Client: The target is a DUF2188 domain-containing protein from Devosia, and the binder is an antibody Fv with one heavy and one light variable domain.
Target sequence: MVADHFIVARCDSHWKVSFHGSDQSPFETKEDAIVAAVAEAKLQSAKGREVEVLVQDIDSTFHSAWRSGADDDSDEELATRA
Starting antibody, heavy-chain then light-chain: VH: QVQLVQSGAEVKKPGSSVKVSCKASGGTISRLQISWVRQAPGQGLEWMGWIFSLIGMTNYAQKFQGRVIITADESSNTAYMELNSLKSEDTAVYYCAKPIRERRGGRLINTGSAFDIWGQGTMVTVSS VL: DIVLTQTPLSLPVSLGDQASISCRSSQSIVDEDGDYLLHWYLQKPGQSPKLLIYKASNRFSGVPDRFSGSGSGTDFTLKISRVEAEDLGVYFCSQISIDSELTFGAGTKLELK

The predicted pose of the binder on its target:
Amino acid sequence: MVADHFIVARCDSHWKVSFHGSDQSPFETKEDAIVAAVAEAKLQSAKGREVEVLVQDIDSTFHSAWRSGADDDSDEELATRA
Amino acid sequence: QVQLVQSGAEVKKPGSSVKVSCKASGGTISRLQISWVRQAPGQGLEWMGWIFSLIGMTNYAQKFQGRVIITADESSNTAYMELNSLKSEDTAVYYCAKPIRERRGGRLINTGSAFDIWGQGTMVTVSS
Amino acid sequence: DIVLTQTPLSLPVSLGDQASISCRSSQSIVDEDGDYLLHWYLQKPGQSPKLLIYKASNRFSGVPDRFSGSGSGTDFTLKISRVEAEDLGVYFCSQISIDSELTFGAGTKLELK
């Protein structure tokens, strides 16, 4: 099963949530955008969809804020702080 | 552990294009946010852009916008950087690299723009 | 655009010396946790860069504890408490801008006198 992605990304001075190429109205804060994306992802998960919320950080990298059915990404090598 | 292995050295003429490959092992290319960085002989490092192919996103350094195309092929687990309209000043070693990932709350997170794994580099020489 | 200014550009040392390398940024950039997005690499001749310090002060896995990073705001320092032969090479700092442009310093060559 291929996971679908909600994308939370910065757009100028606002935050945007995208899913399947459709954007929601802009959010003033990153936190509000994440809350909205997770709420919608949980609704999609309840319909049986495998979904993940990806959030763009200040450094332009993306992290997973929420994922249906999984708590751990054990497929990847882990960078360890000294 | 993730490893990144790049294609071999190339010699090109001005006005042509080059496409460098970066094959990942020990990780899935689509979940790695691959950056490309170049280094002219005896010079510093210059970031060119990144791809996060899981979500189909790219970001290019303004200097290279319009000349660089970064792509990925998930079936071969390989990222590519294509640089068009080559000039002699494009002579450099081209690297692919991936950011650090840390475990937080049971999840692996790409953290920082710090690159912990680099490819071995690909020398591209542009000469008449 | 961020400008990263490294000093010195060349640092001649004897083995066993302490070494100090400066990186000054034109902008102060922190992440969501308040960590500075300033990183340090070592590149030995003929090799790819290797990560030493990330987010100003975090030593990357496998990096000897003789390396330390410090600084805040726009002023950052990499220190080597006792230089060994394997430490010779070029040191780069890097930082990402608000506009998501990654910038490297020009480098500091650590070399034997």
């Amino acid at each position: 099963m291929v996971a679908d992605h909600f994308i939370v990304a910065r757009c100028d001075s606002h935050w945007k949530v995208s899913f399947h190429g459709s954007d929601q109205s802009p959010f003033e804060t990153k936190e509000d955008a994440i809350v909205a994306a997770v709420a919608e992802a949980k609704l999609q998960s309840a319909k049986g969809r495998e979904v993940e919320v990806l959030v763009q950080d200040i450094d332009s990298t993306f992290h997973s804020a929420w994922r249906s059915g999984a708590d751990d990404d054990s497929d990847e090598e882990l960078a360890t702080r000294a | 552990q993730v490893q990144l292995v790049q294609s071999g050295a190339e010699v090109k003429k001005p006005g042509s294009s080059v496409k460098v490959s970066c094959k990942a092992s020990g990780g899935t290319i689509s979940r790695l946010q691959i950056s490309w960085v170049r280094q002219a002989p005896g010079q510093g490092l210059e970031w060119m852009g990144w791809i996060f192919s899981l979500i189909g996103m790219t970001n290019y350094a303004q200097k290279f916008q319009g000349r660089v195309i970064i792509t990925a092929d998930e079936s071969s687990n390989t990222a590519y950087m294509e640089l068009n309209s080559l000039k002699s000043e494009d002579t450099a070693v081209y690297y692919c690299a991936k950011p650090i990932r840390e475990r937080r709350g049971g999840r692996l997170i790409n953290t920082g723009s710090a690159f912990d794994i680099w490819g071995q580099g690909t020398m591209v020489t542009v000469s008449s | 655009d961020i400008v990263l200014t490294q000093t010195p550009l060349s640092l001649p040392v004897s083995l066993g010396d302490q070494a100090s390398i400066s990186c000054r940024s034109s902008q102060s950039i922190v992440d969501e946790d308040g960590d500075y997005l300033l990183h340090w690499y070592l590149q030995k001749p003929g090799q790819s860069p290797k990560l030493l310090i990330y987010k100003a002060s975090n030593r990357f896995s496998g990096v000897p504890d003789r390396f330390s990073g410090s600084g805040s705001g726009t002023d950052f320092t990499l220190k080597i408490s006792r230089v060994e032969a394997e430490d010779l090479g070029v040191y780069f700092c890097s930082q990402i801008s608000i506009d998501s442009e990654l910038t490297f310093g020009a480098g500091t060559k650590l070399e034997l006198k």
Which part of the target does it face?

Consultant: In the starting model it covers a strand surface that includes target His5, Ile7, Leu54, Thr61 and Phe62, plus a largely acidic loop around target Asp71 to Glu77. Target Lys30, Asp59 and Arg81 also lie within reach. Heavy-chain CDR2 supplies mostly hydrophobic side chains, while heavy-chain CDR3 and the light-chain loops add polar and charged contacts. Numbering is sequential along each chain, not an antibody scheme. Both the structures and the effects discussed here are expected from computation, not measured, and real binding may differ.

Client: The first candidate combines heavy-chain Gln33Leu/Asn110Asp with light-chain Leu38Phe. How does it fare against the parent, here the starting design?

Consultant: It is predicted to bind far more weakly, so the parent stays. In the parent, heavy-chain Gln33 in CDR1 hydrogen-bonds through its side chain to the backbone of target Ser60 and Phe62 and lies against Thr61. Heavy-chain Asn110 in CDR3 also touches Thr61 and bonds to the Phe62 backbone. Light-chain Leu38 has no steady contact. The candidate has no reliable pose. Leu33 cannot replace glutamine's side-chain hydrogen bonds, which may contribute, but the three changes are not separable.

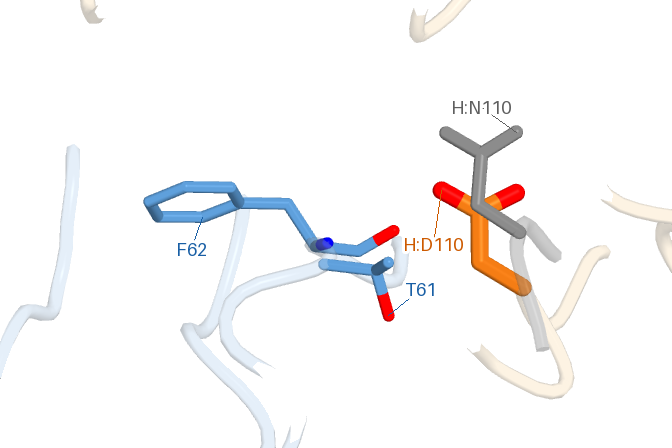
Heavy-chain Asn110Asp near target Thr61 and Phe62, with the old side chain in gray, the new one in orange and target residues in blue. In every panel, a dashed line is a polar contact in that particular model; only those that persist from model to model count as bonds in the text.

Client: Next, heavy-chain Gly112Leu alone, in CDR3.

Consultant: Predicted affinity falls sharply, and the parent is kept. Gly112 makes a hydrogen bond from its own backbone to target Asp59. With Leu112 the model loses confidence in the whole placement. Glycine has no side chain, so the likely problem is added bulk.

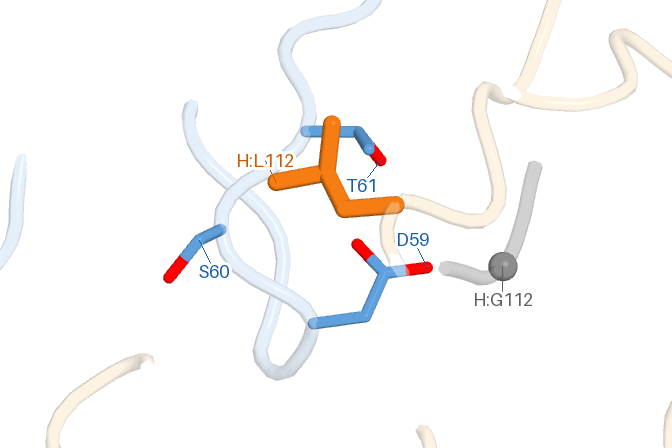
Heavy-chain Gly112Leu laid onto the earlier design's pose, with target Asp59, Ser60 and Thr61.

Client: And heavy-chain Gly112Arg, joined by light-chain Tyr54Phe?

Consultant: This candidate is far inferior by the score, leaving the parent in place. Arg112 replaces the same glycine, and again no trustworthy pose emerges. Light-chain Tyr54, a framework residue, hydrogen-bonds to target Arg81 and packs against it; phenylalanine lacks the hydroxyl needed for that bond. Bulk at position 112 is a plausible cause, as with leucine, but the pair does not isolate it.

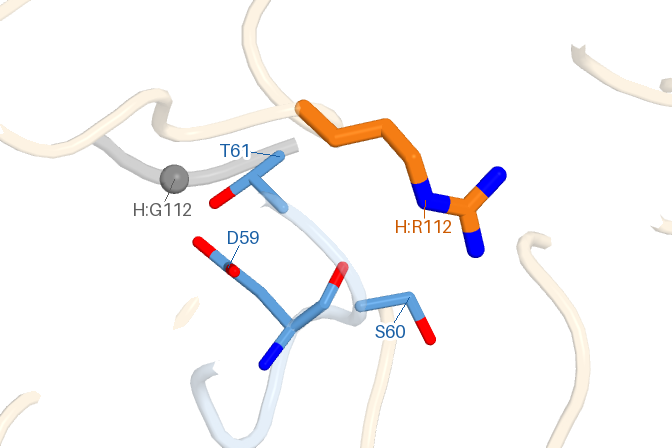
Heavy-chain Gly112Arg laid onto the earlier design's pose, with target Asp59, Ser60 and Thr61.

Client: What about light-chain Arg59Ile, in CDR2?

Consultant: It is predicted to bind more tightly and becomes the parent. Arg59 only grazes target Arg81, and Ile59 has no steady contact at all. With so little changing at the interface, the contacts leave the gain largely unexplained.

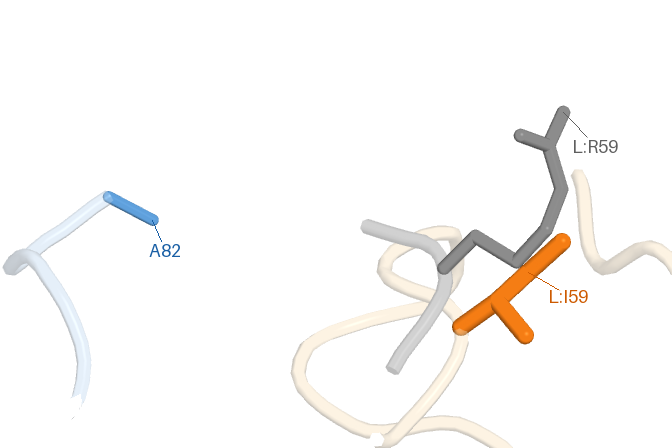
Light-chain Arg59Ile, with target Ala82.

Client: From that parent, take heavy-chain Phe52Ile in CDR2.

Consultant: The change is predicted to destabilize the complex severely, so it is dropped. Phe52 lies against target Phe62, and with Ile52 the predicted pose is no longer dependable. Isoleucine is still hydrophobic, but it is smaller and not aromatic, so it probably fills this contact less well.

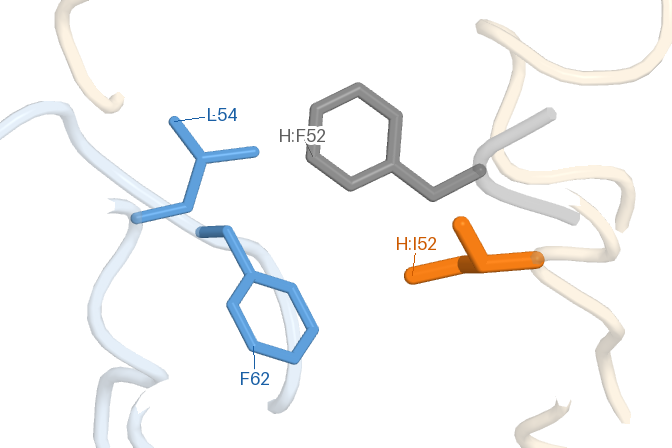
Heavy-chain Phe52Ile, with target Leu54 and Phe62.

Client: Heavy-chain Gln33Leu returns, this time with light-chain Ser97Asp.

Consultant: Again, predicted binding is far weaker, and the parent is unchanged. Gln33 bonds to the backbone of target Ser60 and packs on Thr61, while light-chain Ser97 in CDR3 merely brushes Ile58 and Ser60. Neither new residue can be placed reliably. Loss of glutamine's hydrogen bonding remains a reasonable inference, though Ser97Asp could share the blame.

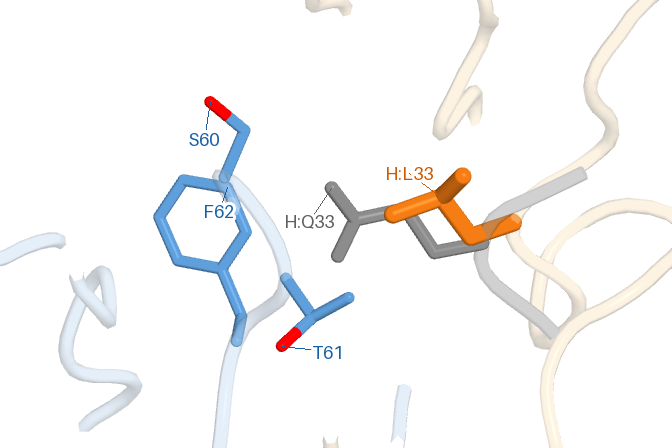
Heavy-chain Gln33Leu, with target Ser60, Thr61 and Phe62.

Client: Now light-chain Glu32Tyr, in CDR1.

Consultant: Predicted affinity falls, and the parent stays. Glu32 forms a salt bridge with target Lys30, bonds to the Ile58 backbone and packs on Asp57 and Ile58, despite the like charge of Asp57 nearby. The tyrosine version has no confident placement. Being neutral, tyrosine cannot make that salt bridge, which probably matters.

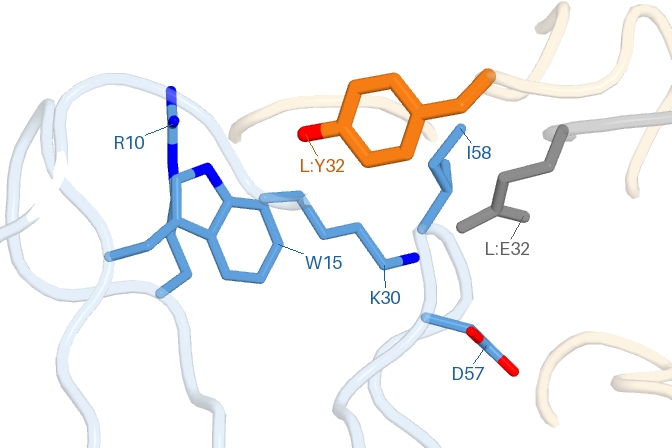
Light-chain Glu32Tyr laid onto the earlier design's pose, with target Arg10, Trp15, Lys30, Asp57 and Ile58.

Client: Heavy-chain Ile100Ser/Glu102Ser changes two CDR3 residues together.

Consultant: The pair is predicted to stabilize the complex and is carried forward as the new parent. In the model of the parent neither residue steadily touches the target, and neither serine does afterwards. The pose shifts, and light-chain Ile96 now packs on target Ser60. That one added contact hardly accounts for the gain, and the two changes cannot be credited separately.

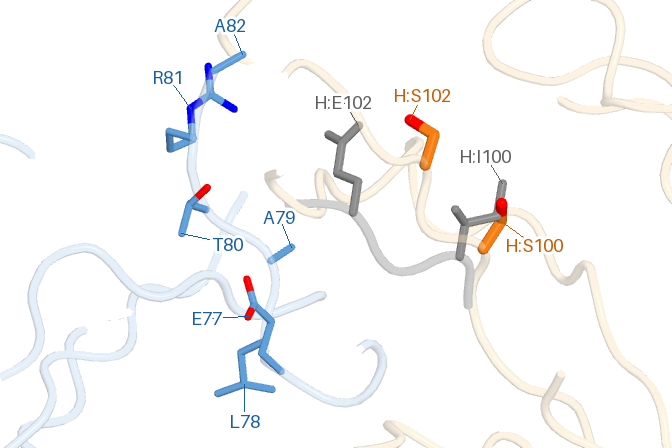
Heavy-chain Ile100Ser/Glu102Ser, with target Glu77, Leu78, Ala79, Thr80, Arg81 and Ala82.

Client: Heavy-chain Ile55Val is a small trim in CDR2. Does it matter?

Consultant: It does: the candidate is inferior by the score, and the parent remains. Ile55 packs on target His5, Ile7 and Phe62; Val55 keeps Ile7 and Phe62 but loses His5. The pose moves, so heavy-chain Leu54 gains target Leu54, while light-chain Ile96 leaves Ser60 and Ile98 leaves Trp15. Valine's smaller side chain may simply cover less of this hydrophobic patch.

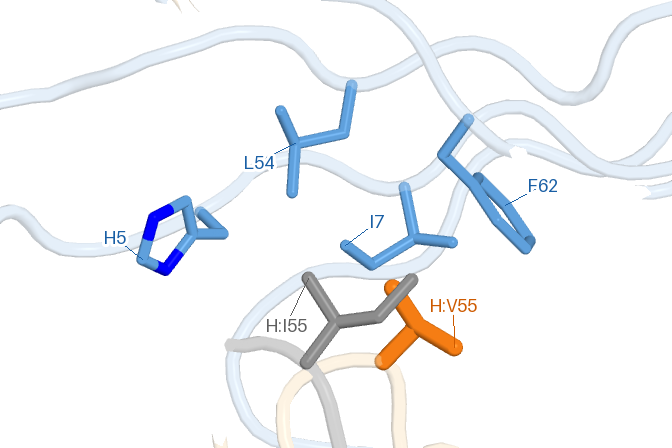
Heavy-chain Ile55Val, with target His5, Ile7, Leu54 and Phe62.

Client: Then heavy-chain Arg104Ser with light-chain Ile98Lys, both in CDR3 loops.

Consultant: This combination is predicted to bind more weakly and is not kept. Arg104 has no steady contact before or after the change. Light-chain Ile98 packs on target Arg10, Trp15, Gln56 and Ile58 and makes backbone hydrogen bonds to Ile58 and Ser60; Lys98 keeps only a backbone hydrogen bond, to Arg10. In the shifted pose, heavy-chain Lys98 and Arg101 gain salt bridges with target Glu77 and Asp57, but light-chain Asp99 loses its own with Arg10. Placing a positive lysine beside positive Arg10 may be unfavorable, though two changes are involved.

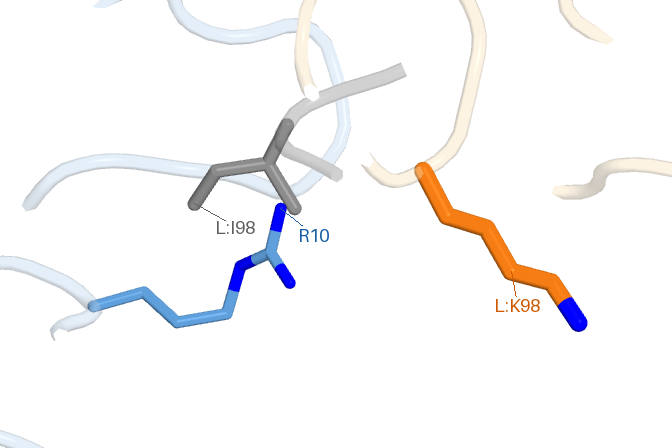
Light-chain Ile98Lys, with the old binder laid onto the new pose and target Arg10 drawn.

Client: Heavy-chain Thr28Gly/Leu54His touches CDR1 and CDR2.

Consultant: Predicted affinity drops, so the parent holds. Thr28's backbone hydrogen bond to target Glu76 disappears with Gly28. Leu54 packs on target His5, whereas His54 only grazes His5 and Glu52. Replacing a hydrophobic side chain with a more polar one may weaken that packing, but the loss belongs to the pair.

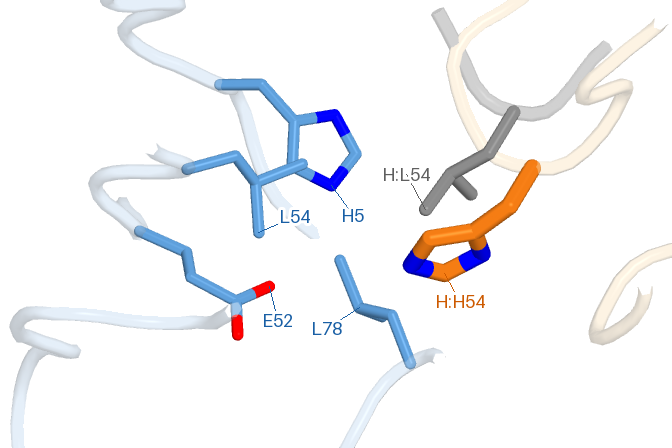
Heavy-chain Leu54His, with target His5, Glu52, Leu54 and Leu78.

Client: Next come heavy-chain Asn110Asp and light-chain Ile59Arg/Leu102Ile, with Arg59 restoring the original residue.

Consultant: The trio is predicted to destabilize the complex, and none of it is retained. Asn110 hydrogen-bonds to target Thr61 and the Phe62 backbone and packs on Ala79. Asp110 instead sits near Asp59, where two negative charges probably repel. The two light-chain positions have no steady contact before or after, but light-chain Glu32 loses its packing on Asp57 and Ile96 its contact with Ser60.

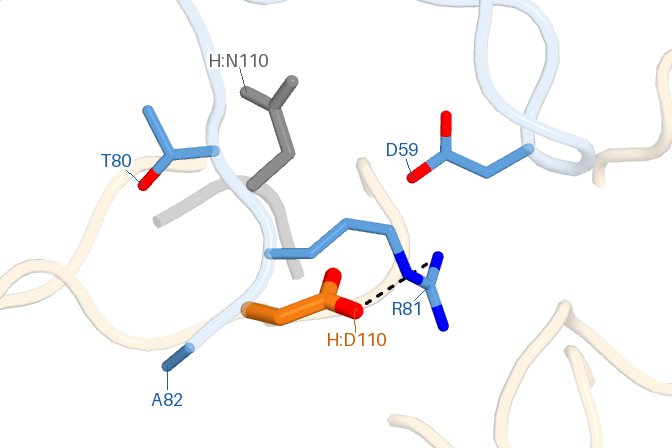
Heavy-chain Asn110Asp, with the old binder laid onto the new pose and target Asp59, Thr80, Arg81 and Ala82 drawn.

Client: Consider heavy-chain Arg31Leu together with light-chain Leu37Met/Ser97Gly.

Consultant: It ranks far below the parent in predicted binding, so nothing changes hands. In the parent, Arg31 lies near target Arg67, a like charge. Light-chain Leu37 packs on Ile58 and Asp59, and Ser97 brushes Ile58 and Ser60. No dependable pose remains afterwards, and the contacts do not show which change is responsible.

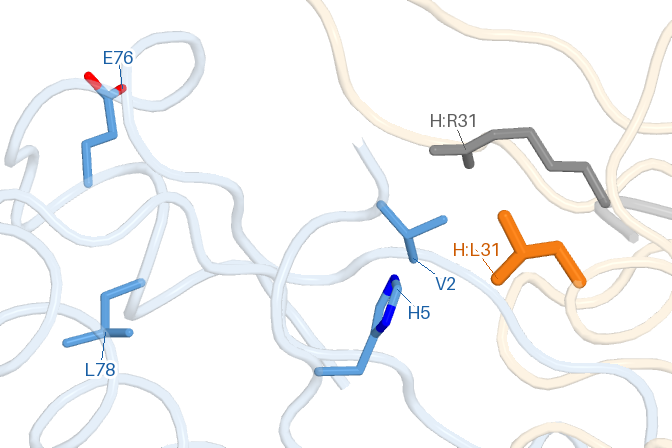
Heavy-chain Arg31Leu, with target Val2, His5, Glu76 and Leu78.

Client: Heavy-chain Leu54Pro tests that CDR2 position alone.

Consultant: The candidate is predicted to bind more weakly, and the parent stands. Pro54 just brushes target His5, where Leu54 packs properly, and neighboring Ile55 loses its contact with Phe62. Proline's smaller hydrophobic surface may be part of the reason.

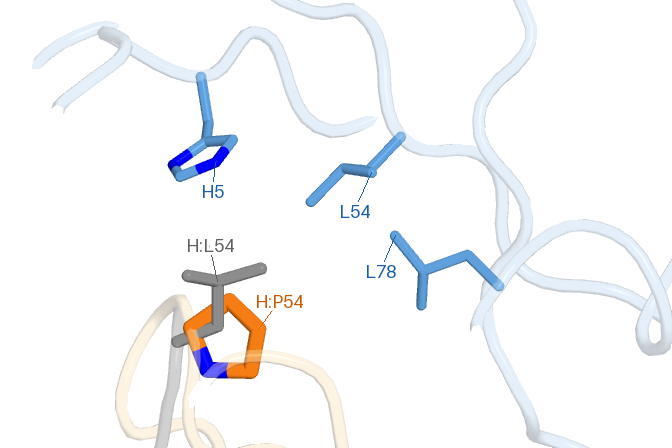
Heavy-chain Leu54Pro, with target His5, Leu54 and Leu78.

Client: Heavy-chain Gly27Ser sits at the edge of CDR1.

Consultant: By the score it is inferior, and the parent is retained. Gly27 grazes target Glu76, and Ser27 has no steady contact. The pose shifts and light-chain Ile96 comes away from Ser60. These small differences do not clearly explain the loss.

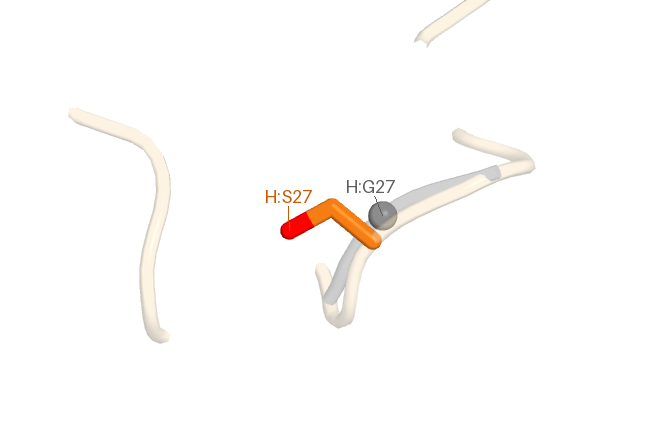
Heavy-chain Gly27Ser, with the old binder laid onto the new pose and no target residue close enough to be drawn.

Client: Heavy-chain Leu32Met/Asn110Asp with light-chain Ile59Arg brings back two earlier changes beside a new one in CDR1.

Consultant: This candidate is predicted to bind more tightly and replaces the parent. Met32 packs on target Glu77, which Leu32 does not steadily touch. Asp110 gives up asparagine's contacts but forms a salt bridge with target Arg81, an attraction of opposite charges that may help in this pose. Heavy-chain Arg31 also gains packing on Glu77 and hydrogen bonds to the backbone of Glu77 and Leu78. Contacts by heavy-chain Pro99 with Thr61, and by light-chain Ile96 with Asp59 and Ile98 with Trp15, are lost. Arg59 still touches nothing steadily, and the gain cannot be assigned to one change.

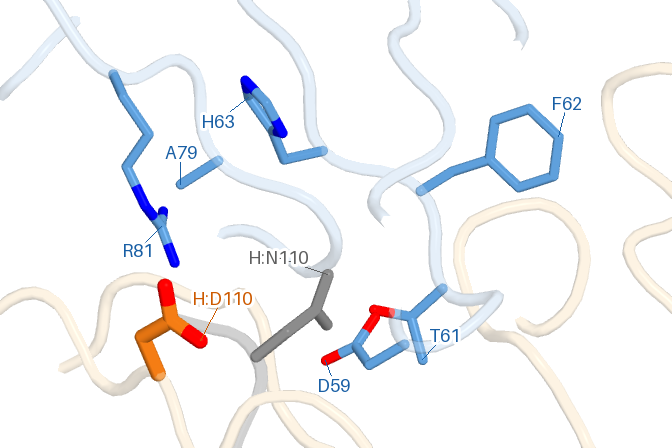
Heavy-chain Asn110Asp, with target Asp59, Thr61, Phe62, His63, Ala79 and Arg81.

Client: Which design is best overall, and what does it retain?

Consultant: That last candidate is the best, with far tighter predicted binding than the starting design. It carries heavy-chain Leu32Met/Ile100Ser/Glu102Ser/Asn110Asp; light-chain position 59 is back to its original arginine.
Final antibody, heavy-chain then light-chain: VH: QVQLVQSGAEVKKPGSSVKVSCKASGGTISRMQISWVRQAPGQGLEWMGWIFSLIGMTNYAQKFQGRVIITADESSNTAYMELNSLKSEDTAVYYCAKPSRSRRGGRLIDTGSAFDIWGQGTMVTVSS VL: DIVLTQTPLSLPVSLGDQASISCRSSQSIVDEDGDYLLHWYLQKPGQSPKLLIYKASNRFSGVPDRFSGSGSGTDFTLKISRVEAEDLGVYFCSQISIDSELTFGAGTKLELK

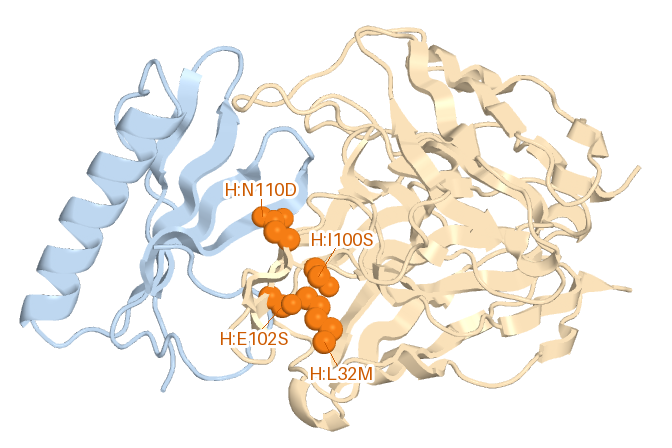
The whole final complex, with the target in pale blue, the binder in pale orange and side chains that differ from the start as orange spheres.

Client: So what does this target want from a binder?

Consultant: The predictions favor a hydrophobic heavy-chain CDR2 against target His5, Ile7, Leu54 and Phe62: an aromatic Phe52, a full-sized Ile55, and leucine rather than proline at 54. Histidine at 54 also does poorly, though only alongside another change. They favor glycine at heavy-chain 112, where leucine alone fails badly and arginine fails in a pair. On the light chain, a negative residue at 32 suits target Lys30, and a hydrophobic one at 98 seems to suit the surface around Ile58, though the lysine result there comes from a pair.

Gln33 on the heavy chain appears worth keeping for its hydrogen bonds, since both leucine candidates do badly, each with companions. Arg31 and the basic CDR3 residues Lys98, Arg103 and Arg104 contact the target's acidic loop and its edge in the final model, so positive charge looks suitable there, but that is less directly tested. Asp110 depends on context: it appears in two losing combinations and one winning one, where it reaches Arg81. The main things to avoid are bulk at 112, trimmed CDR2 side chains, and charge placed without checking its neighbors. The gains at positions without steady contacts remain unexplained, so they make poor general rules.